Substitutions in a nanobody against a tick protein

The target is an alpha-macroglobulin receptor-binding domain-containing protein from hard ticks (Ixodidae): METHLTFQDTVLGLQALAAFATFVSKDPVDITVKVDGNGISESYNLKEDTKLVVQEKKVVRLPNKLTSEATGPGCALVSTTLKYNVHAASKSEGFELTATPSQEATDCSDLKLNISIRYDGKKPSNMAVLELKLLSGYVPDENHIYSLYRGKDVKLKRHEVEKNQVNFYFEEITSENKRFDVRLHREFAIEDAKPATVKVYDYYEQENSNSVPYSLVVPC

The starting nanobody, numbered sequentially along its chain, is: QVQLQESGGGLVQSGGSLRLSCAASRNIRLFKAIGWYRQAPGNQRELVASISYDGDTDYVDSVKGRFTISRDIAENTVYLQMNSLNPEDTAVYYCKGERYYSGEEYDYWGKGTQVTVSS

Computed backbone of the complex, before any changes:
């Protein structure tokens, strides 16, 4: 998110997408989604020939109370996006995240990063993404990551390895701590590696996030 | 990018021993498994022994009790100790590394080292 968001950048967007409904249901899609609010009254028709077309409308009046109603066979995903400036993160509810590194005293070859995540709220989070930025010269141990899919308490949904980070996906985070290790191995010696960031956020409400730094324990 | 280099092959009399080394250019903890394969002339390449990420070993029946696979993580090297060799062990021995990278499986092969067992 860029640092130049202002009150004019507060936008509430509505989107309708039938692709999820097709994935989980074999029934034909013929759904009408009606959305009503202050300054908005829209009907979206989602059919077999338009089910992959994102239909959207900008909601210009804020604050606003939106009511949605779906009729017809199939399922639809309705997304509401609110972008706004905040001076401080909401402190009463959200992700709690820790990332605790450990290493053998003289061994820069391997770093173990103990991750603990919970979501303090009235209900569990939506799908959560943990973005783990990699220290310069280090790569993730994907053999260990694959073991997390079998972990009963972790229930890793998916992971993606990118050039400078690893993304972990969870269906939800609850108020019980989800704890696991990520292991990093050094491929290249980089002197004075700078701290990196671990960030967790709600996939559908990306302002609902938390970040913590981590670094090597021993100087390399 | 990933390179595996075998060494330690040669000529040995029946009943003798050899130790093969497979040096990796990358941290061997990144491999799902590293194994030794062999191919005699006219035959398909066959697994001889493997060692997994967790250190679990597996051997083909014909070498059990005679061959031992091991690794030295600090040296990024996997070894095959071959004892009680017989002429049927004569082959080119290859090191193979199996790795997950970005969710895909990749296989890496060394160039091979010749082992010849004379009677």

Every structure and binding effect here is computed, not measured.

The way I see it, K32Q is a predicted loss for binding. The binder's Lys32, in CDR1, only grazes the target's Asn143, yet with glutamine there the binder cannot be placed reliably on the target. So faint a contact does not explain the loss.

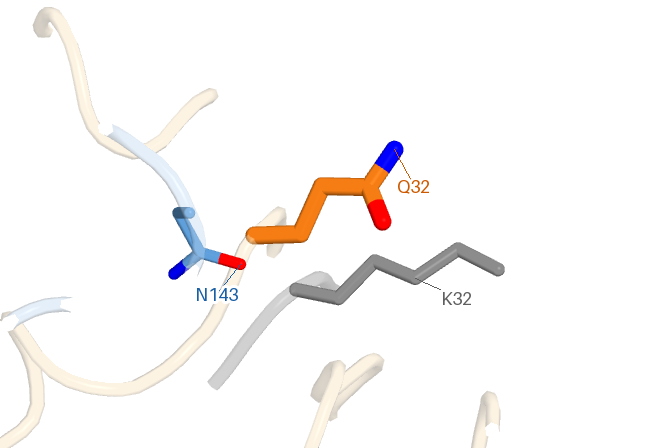
K32Q beside target Asn143, with the old side chain in gray, the new one in orange and the target in blue. Only one of the repeated predictions is pictured each time, with dashes for its possible hydrogen bonds; the description keeps to bonds found in a majority of the models.

Once R29K is introduced, the predicted interaction strengthens. In CDR1, Arg29 forms a salt bridge with target Asp110, rests against Asp110 and His185, and makes a backbone hydrogen bond to target Asn143. Lysine keeps only the salt bridge. Nearby, the binder's Leu30 trades target Val139 for Asp141, and its Phe31 loses a backbone hydrogen bond to Asn143. The charge pair may be what matters, with the slimmer lysine letting the loop settle differently. This variant becomes the best design so far.

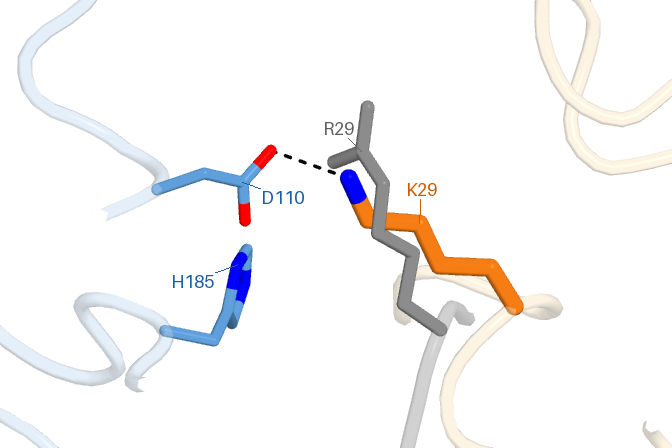
R29K with target Asp110 and His185.

With R26K added, the binder is predicted to outperform the best design so far. Either side chain at this CDR1 position forms a salt bridge with Glu187, in a target loop. Elsewhere, the binder's Tyr100 comes to lie against target Asn143, which may contribute, though the contacts at position 26 show no reason to prefer lysine. R26K is carried forward.

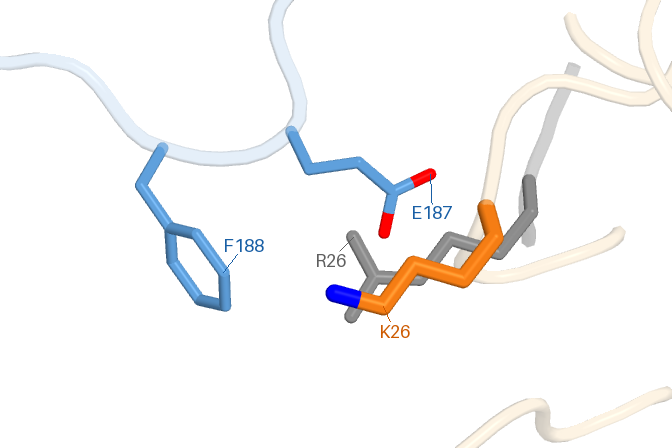
R26K with target Glu187 and Phe188.

Under R99W, predicted binding is severely impaired. Arg99 in CDR3 also pairs with target Glu187, whereas tryptophan finds no lasting contact. The binder shifts, and its Tyr53 lets go of target Asp141, although hydrogen bonds appear from binder Phe31 and Ser102 to target Asn143 and Val161, respectively. Trading a charge pair for a bulky neutral ring probably unsettles the interface, and Arg99 stays.

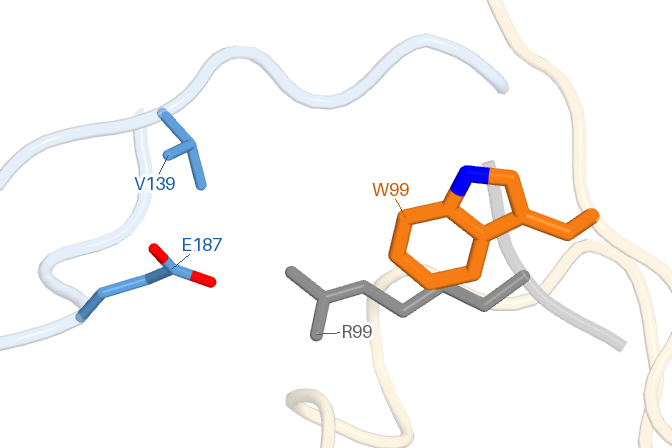
R99W with target Val139 and Glu187.

With E105L, the modelled complex seems more tightly bound. Neither glutamate nor leucine at this CDR3 position touches the target consistently, so direct contacts do not account for the gain. One possibility is that removing a negative charge eases repulsion from a site rich in acidic residues. E105L joins R29K and R26K.

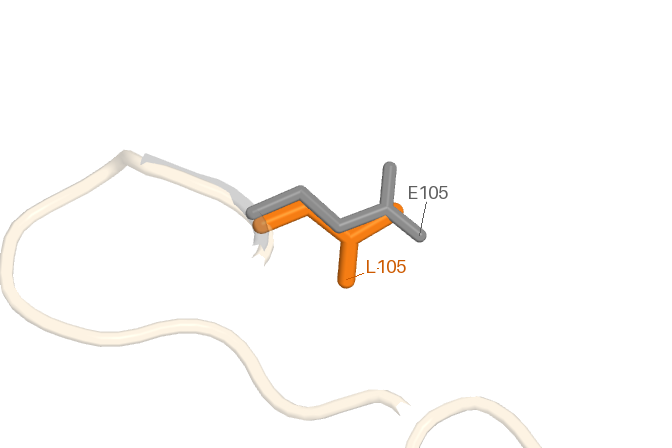
E105L, with no target residue near enough to be drawn.

As I read the prediction, Y53T is a large loss for binding. In CDR2, Tyr53 hydrogen-bonds to target Asp141 and lies against both Asp141 and Asn143, where a loop leads into a helix. With threonine, no dependable arrangement of the complex emerges. Threonine has a hydroxyl too, but presumably lacks the reach and broad surface of the ring.

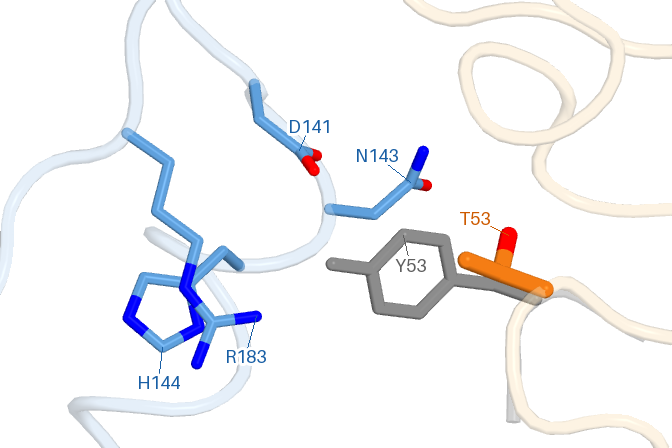
Y53T laid onto the earlier design's pose, with target Asp141, Asn143, His144 and Arg183.

Once F31G is made, the computed interaction weakens sharply. Phe31 in CDR1 has only glancing contact with target Asn143, but with glycine the binder's placement becomes uncertain. That contact hardly explains such a drop. The ring may support the shape of CDR1, which a flexible glycine would loosen.

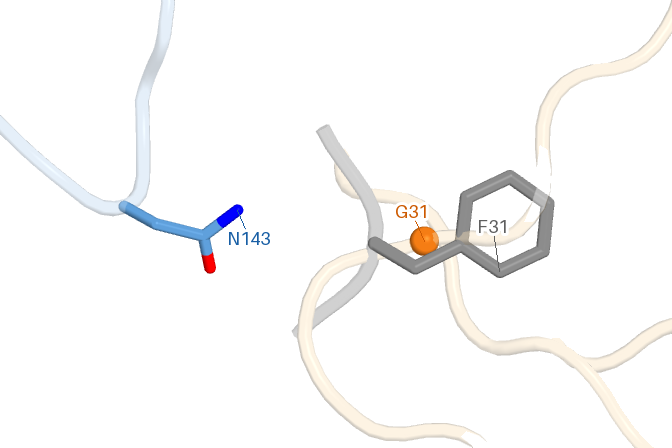
F31G laid onto the earlier design's pose, with target Asn143.

Carrying Y53L, the binder is predicted to fall far short of the best design so far. Leucine offers hydrophobic bulk, but cannot reproduce the tyrosine's hydrogen bond to target Asp141 or its flat face, and the variant has no well-defined binding mode. Together with the threonine result, this suggests that neither a hydroxyl nor bulk alone is enough.

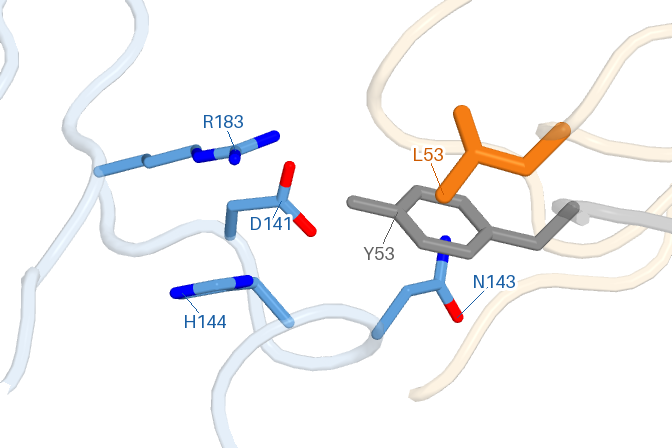
Y53L with target Asp141, Asn143, His144 and Arg183.

Binding under R99Y is expected to be impaired. The salt bridge to target Glu187 disappears, and tyrosine makes no stable contact in its place. The binder's Phe31 regains its backbone hydrogen bond to target Asn143, while its Ser102 loses one to target Glu142. As with tryptophan, the missing positive charge is the likely cause.

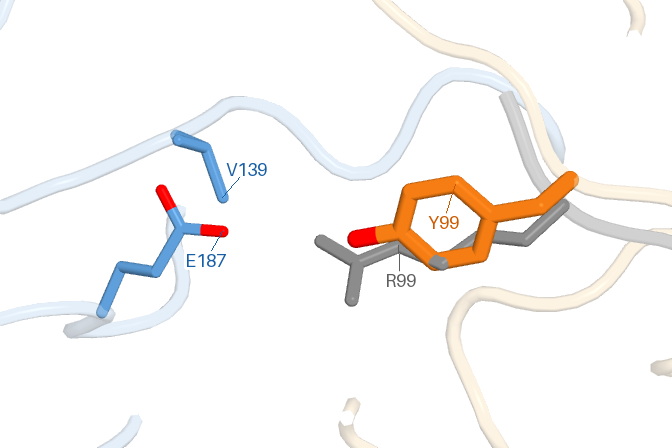
R99Y with target Val139 and Glu187.

With Y100T, the modelled complex seems much more loosely bound. Tyr100 in CDR3 spreads across Glu142, Asn143 and Tyr146 on the target's helix, whereas threonine just brushes Glu142 and Tyr146. CDR1 contacts also rearrange, with binder Leu30 moving from target Asp141 back to Val139. A small side chain apparently cannot cover the helix as the ring does, so Tyr100 is retained.

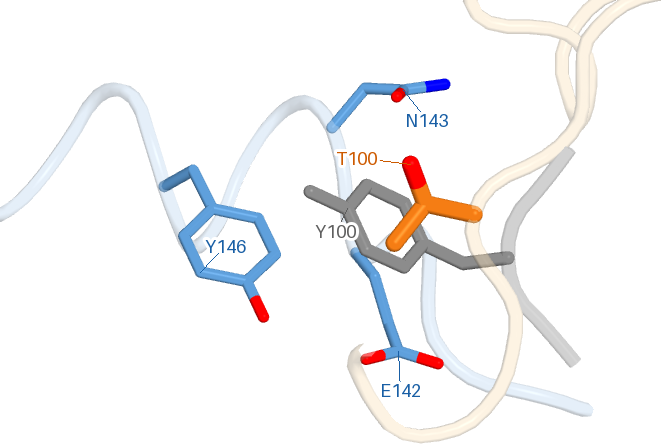
Y100T with target Glu142, Asn143 and Tyr146.

To my eye, L30Y is a gain for predicted binding. Leu30 in CDR1 sits against target Asp141 and His185 and makes a backbone hydrogen bond to target Asn143. Tyrosine preserves all of this and adds a hydrogen bond to Asp110, on a target strand. The binder's Lys26 and Tyr101 also close in on target Glu187, with Lys26 bonding to its backbone. A ring tipped with a hydroxyl plausibly suits this polar patch better than pure hydrocarbon. L30Y enters the best design so far.

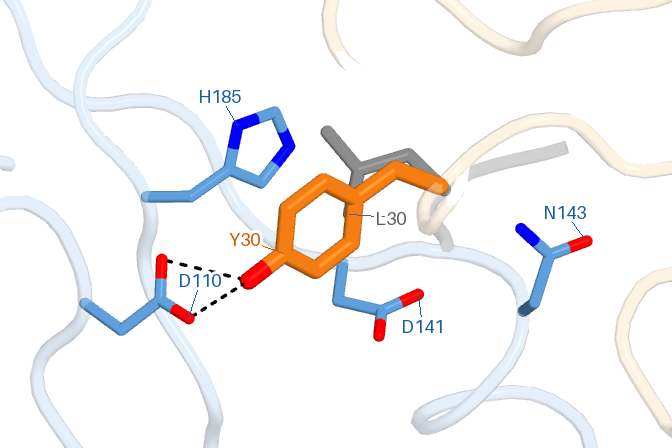
L30Y with target Asp110, Asp141, Asn143 and His185.

Once Y53R is introduced, the predicted interaction weakens greatly. Arginine might seem a natural partner for target Asp141, but the binder no longer finds a convincing position. Its charge does not appear to replace the tyrosine's combination of a hydrogen bond and a rigid ring fitted against target Asp141 and Asn143.

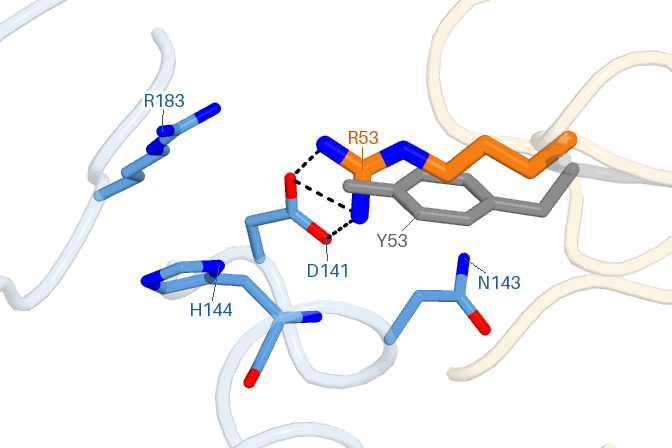
Y53R with target Asp141, Asn143, His144 and Arg183.

When K32T is assessed, the binder is predicted to perform far worse than the best design so far. As with glutamine, the bound orientation becomes uncertain, although Lys32 scarcely reaches target Asn143. The contacts again leave this unexplained. Lysine may help through longer-range attraction to the acidic site, or by supporting its own loop.

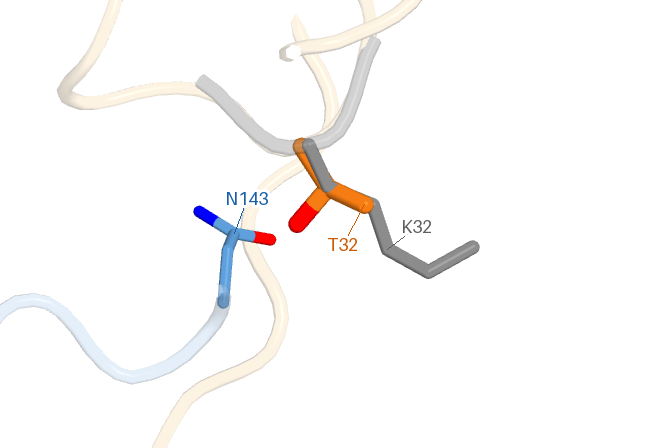
K32T laid onto the earlier design's pose, with target Asn143.

Under K29N, computed binding is heavily impaired. The salt bridge to target Asp110 is gone, and asparagine only skims target Asp141 and Asn143. The binder's Lys26 and Tyr30 lose some of their contact too, and a new salt bridge from binder Asp54 to target Arg150 does not compensate. Since arginine and lysine both pair with Asp110, position 29 seems to need a positive charge.

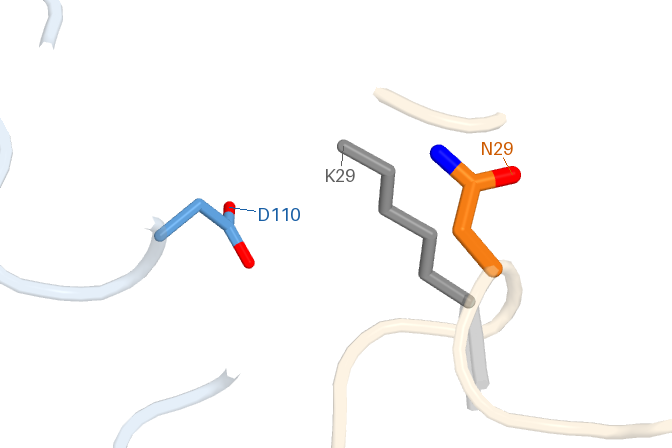
K29N with target Asp110.

With Y30K, the predicted complex seems far more loosely bound. Tyrosine hydrogen-bonds to target Asp110 and nestles against Asp141 and His185, while lysine leaves the binding geometry unresolved. Leucine also fits here, which suggests that this position needs packing surface more than charge, despite its acidic neighbors.

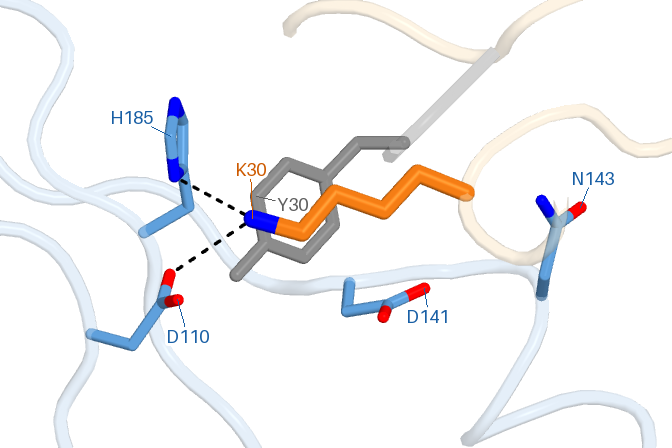
Y30K with target Asp110, Asp141, Asn143 and His185.

The way I see it, R99Y, now made in the design carrying Tyr30, is again a predicted loss. This time tyrosine does hydrogen-bond to target Glu187, but the salt bridge from position 99 is lost. So are the close packing of binder Lys26 and Tyr101 against Glu187 and the bond from Lys26 to its backbone. A neutral hydrogen bond seems a poor replacement for the charge pair.

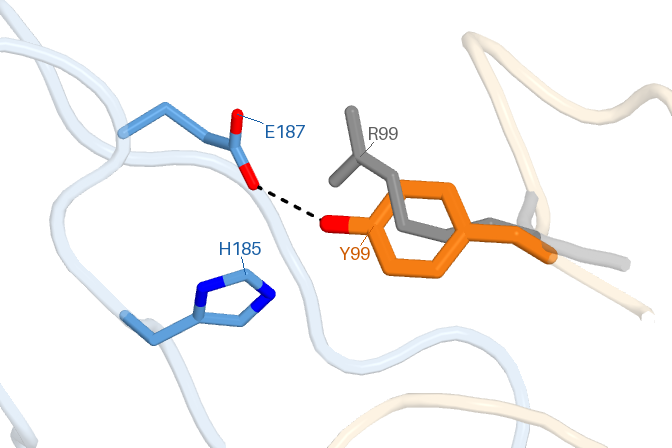
R99Y with target His185 and Glu187.

The best design overall combines R26K, R29K, L30Y and E105L. It is predicted to bind far better than the starting nanobody, and its interface is modelled with confidence.

Its sequence is: QVQLQESGGGLVQSGGSLRLSCAASKNIKYFKAIGWYRQAPGNQRELVASISYDGDTDYVDSVKGRFTISRDIAENTVYLQMNSLNPEDTAVYYCKGERYYSGELYDYWGKGTQVTVSS

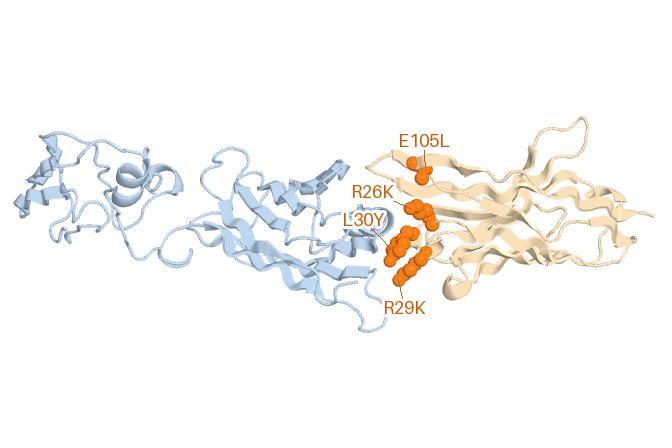
The whole final complex, with the target in pale blue, the binder in pale orange and the side chains that differ from the start as orange spheres.

For this target, the predictions favor positive charges placed at specific acidic residues: binder Lys29 at target Asp110, and binder Lys26 and Arg99 at target Glu187. Lysine is preferred to arginine at positions 26 and 29. They also favor tyrosines on the polar surface, with binder Tyr30 at target Asp110, Asp141 and His185, binder Tyr53 at Asp141 and Asn143, and binder Tyr100 along the target's helix. The binder's Tyr101 adds packing against target Glu187, while its Ser102 and Gly103 make backbone hydrogen bonds to target Glu142.

Where the binder makes little direct contact, the predictions favor keeping Phe31 and Lys32, and choosing leucine over glutamate at position 105. They argue against neutral replacements at positions 29, 32 and 99, against shrinking the rings at 31, 53 and 100, and against exchanging Tyr30 or Tyr53 for a positive side chain merely because an acid lies nearby.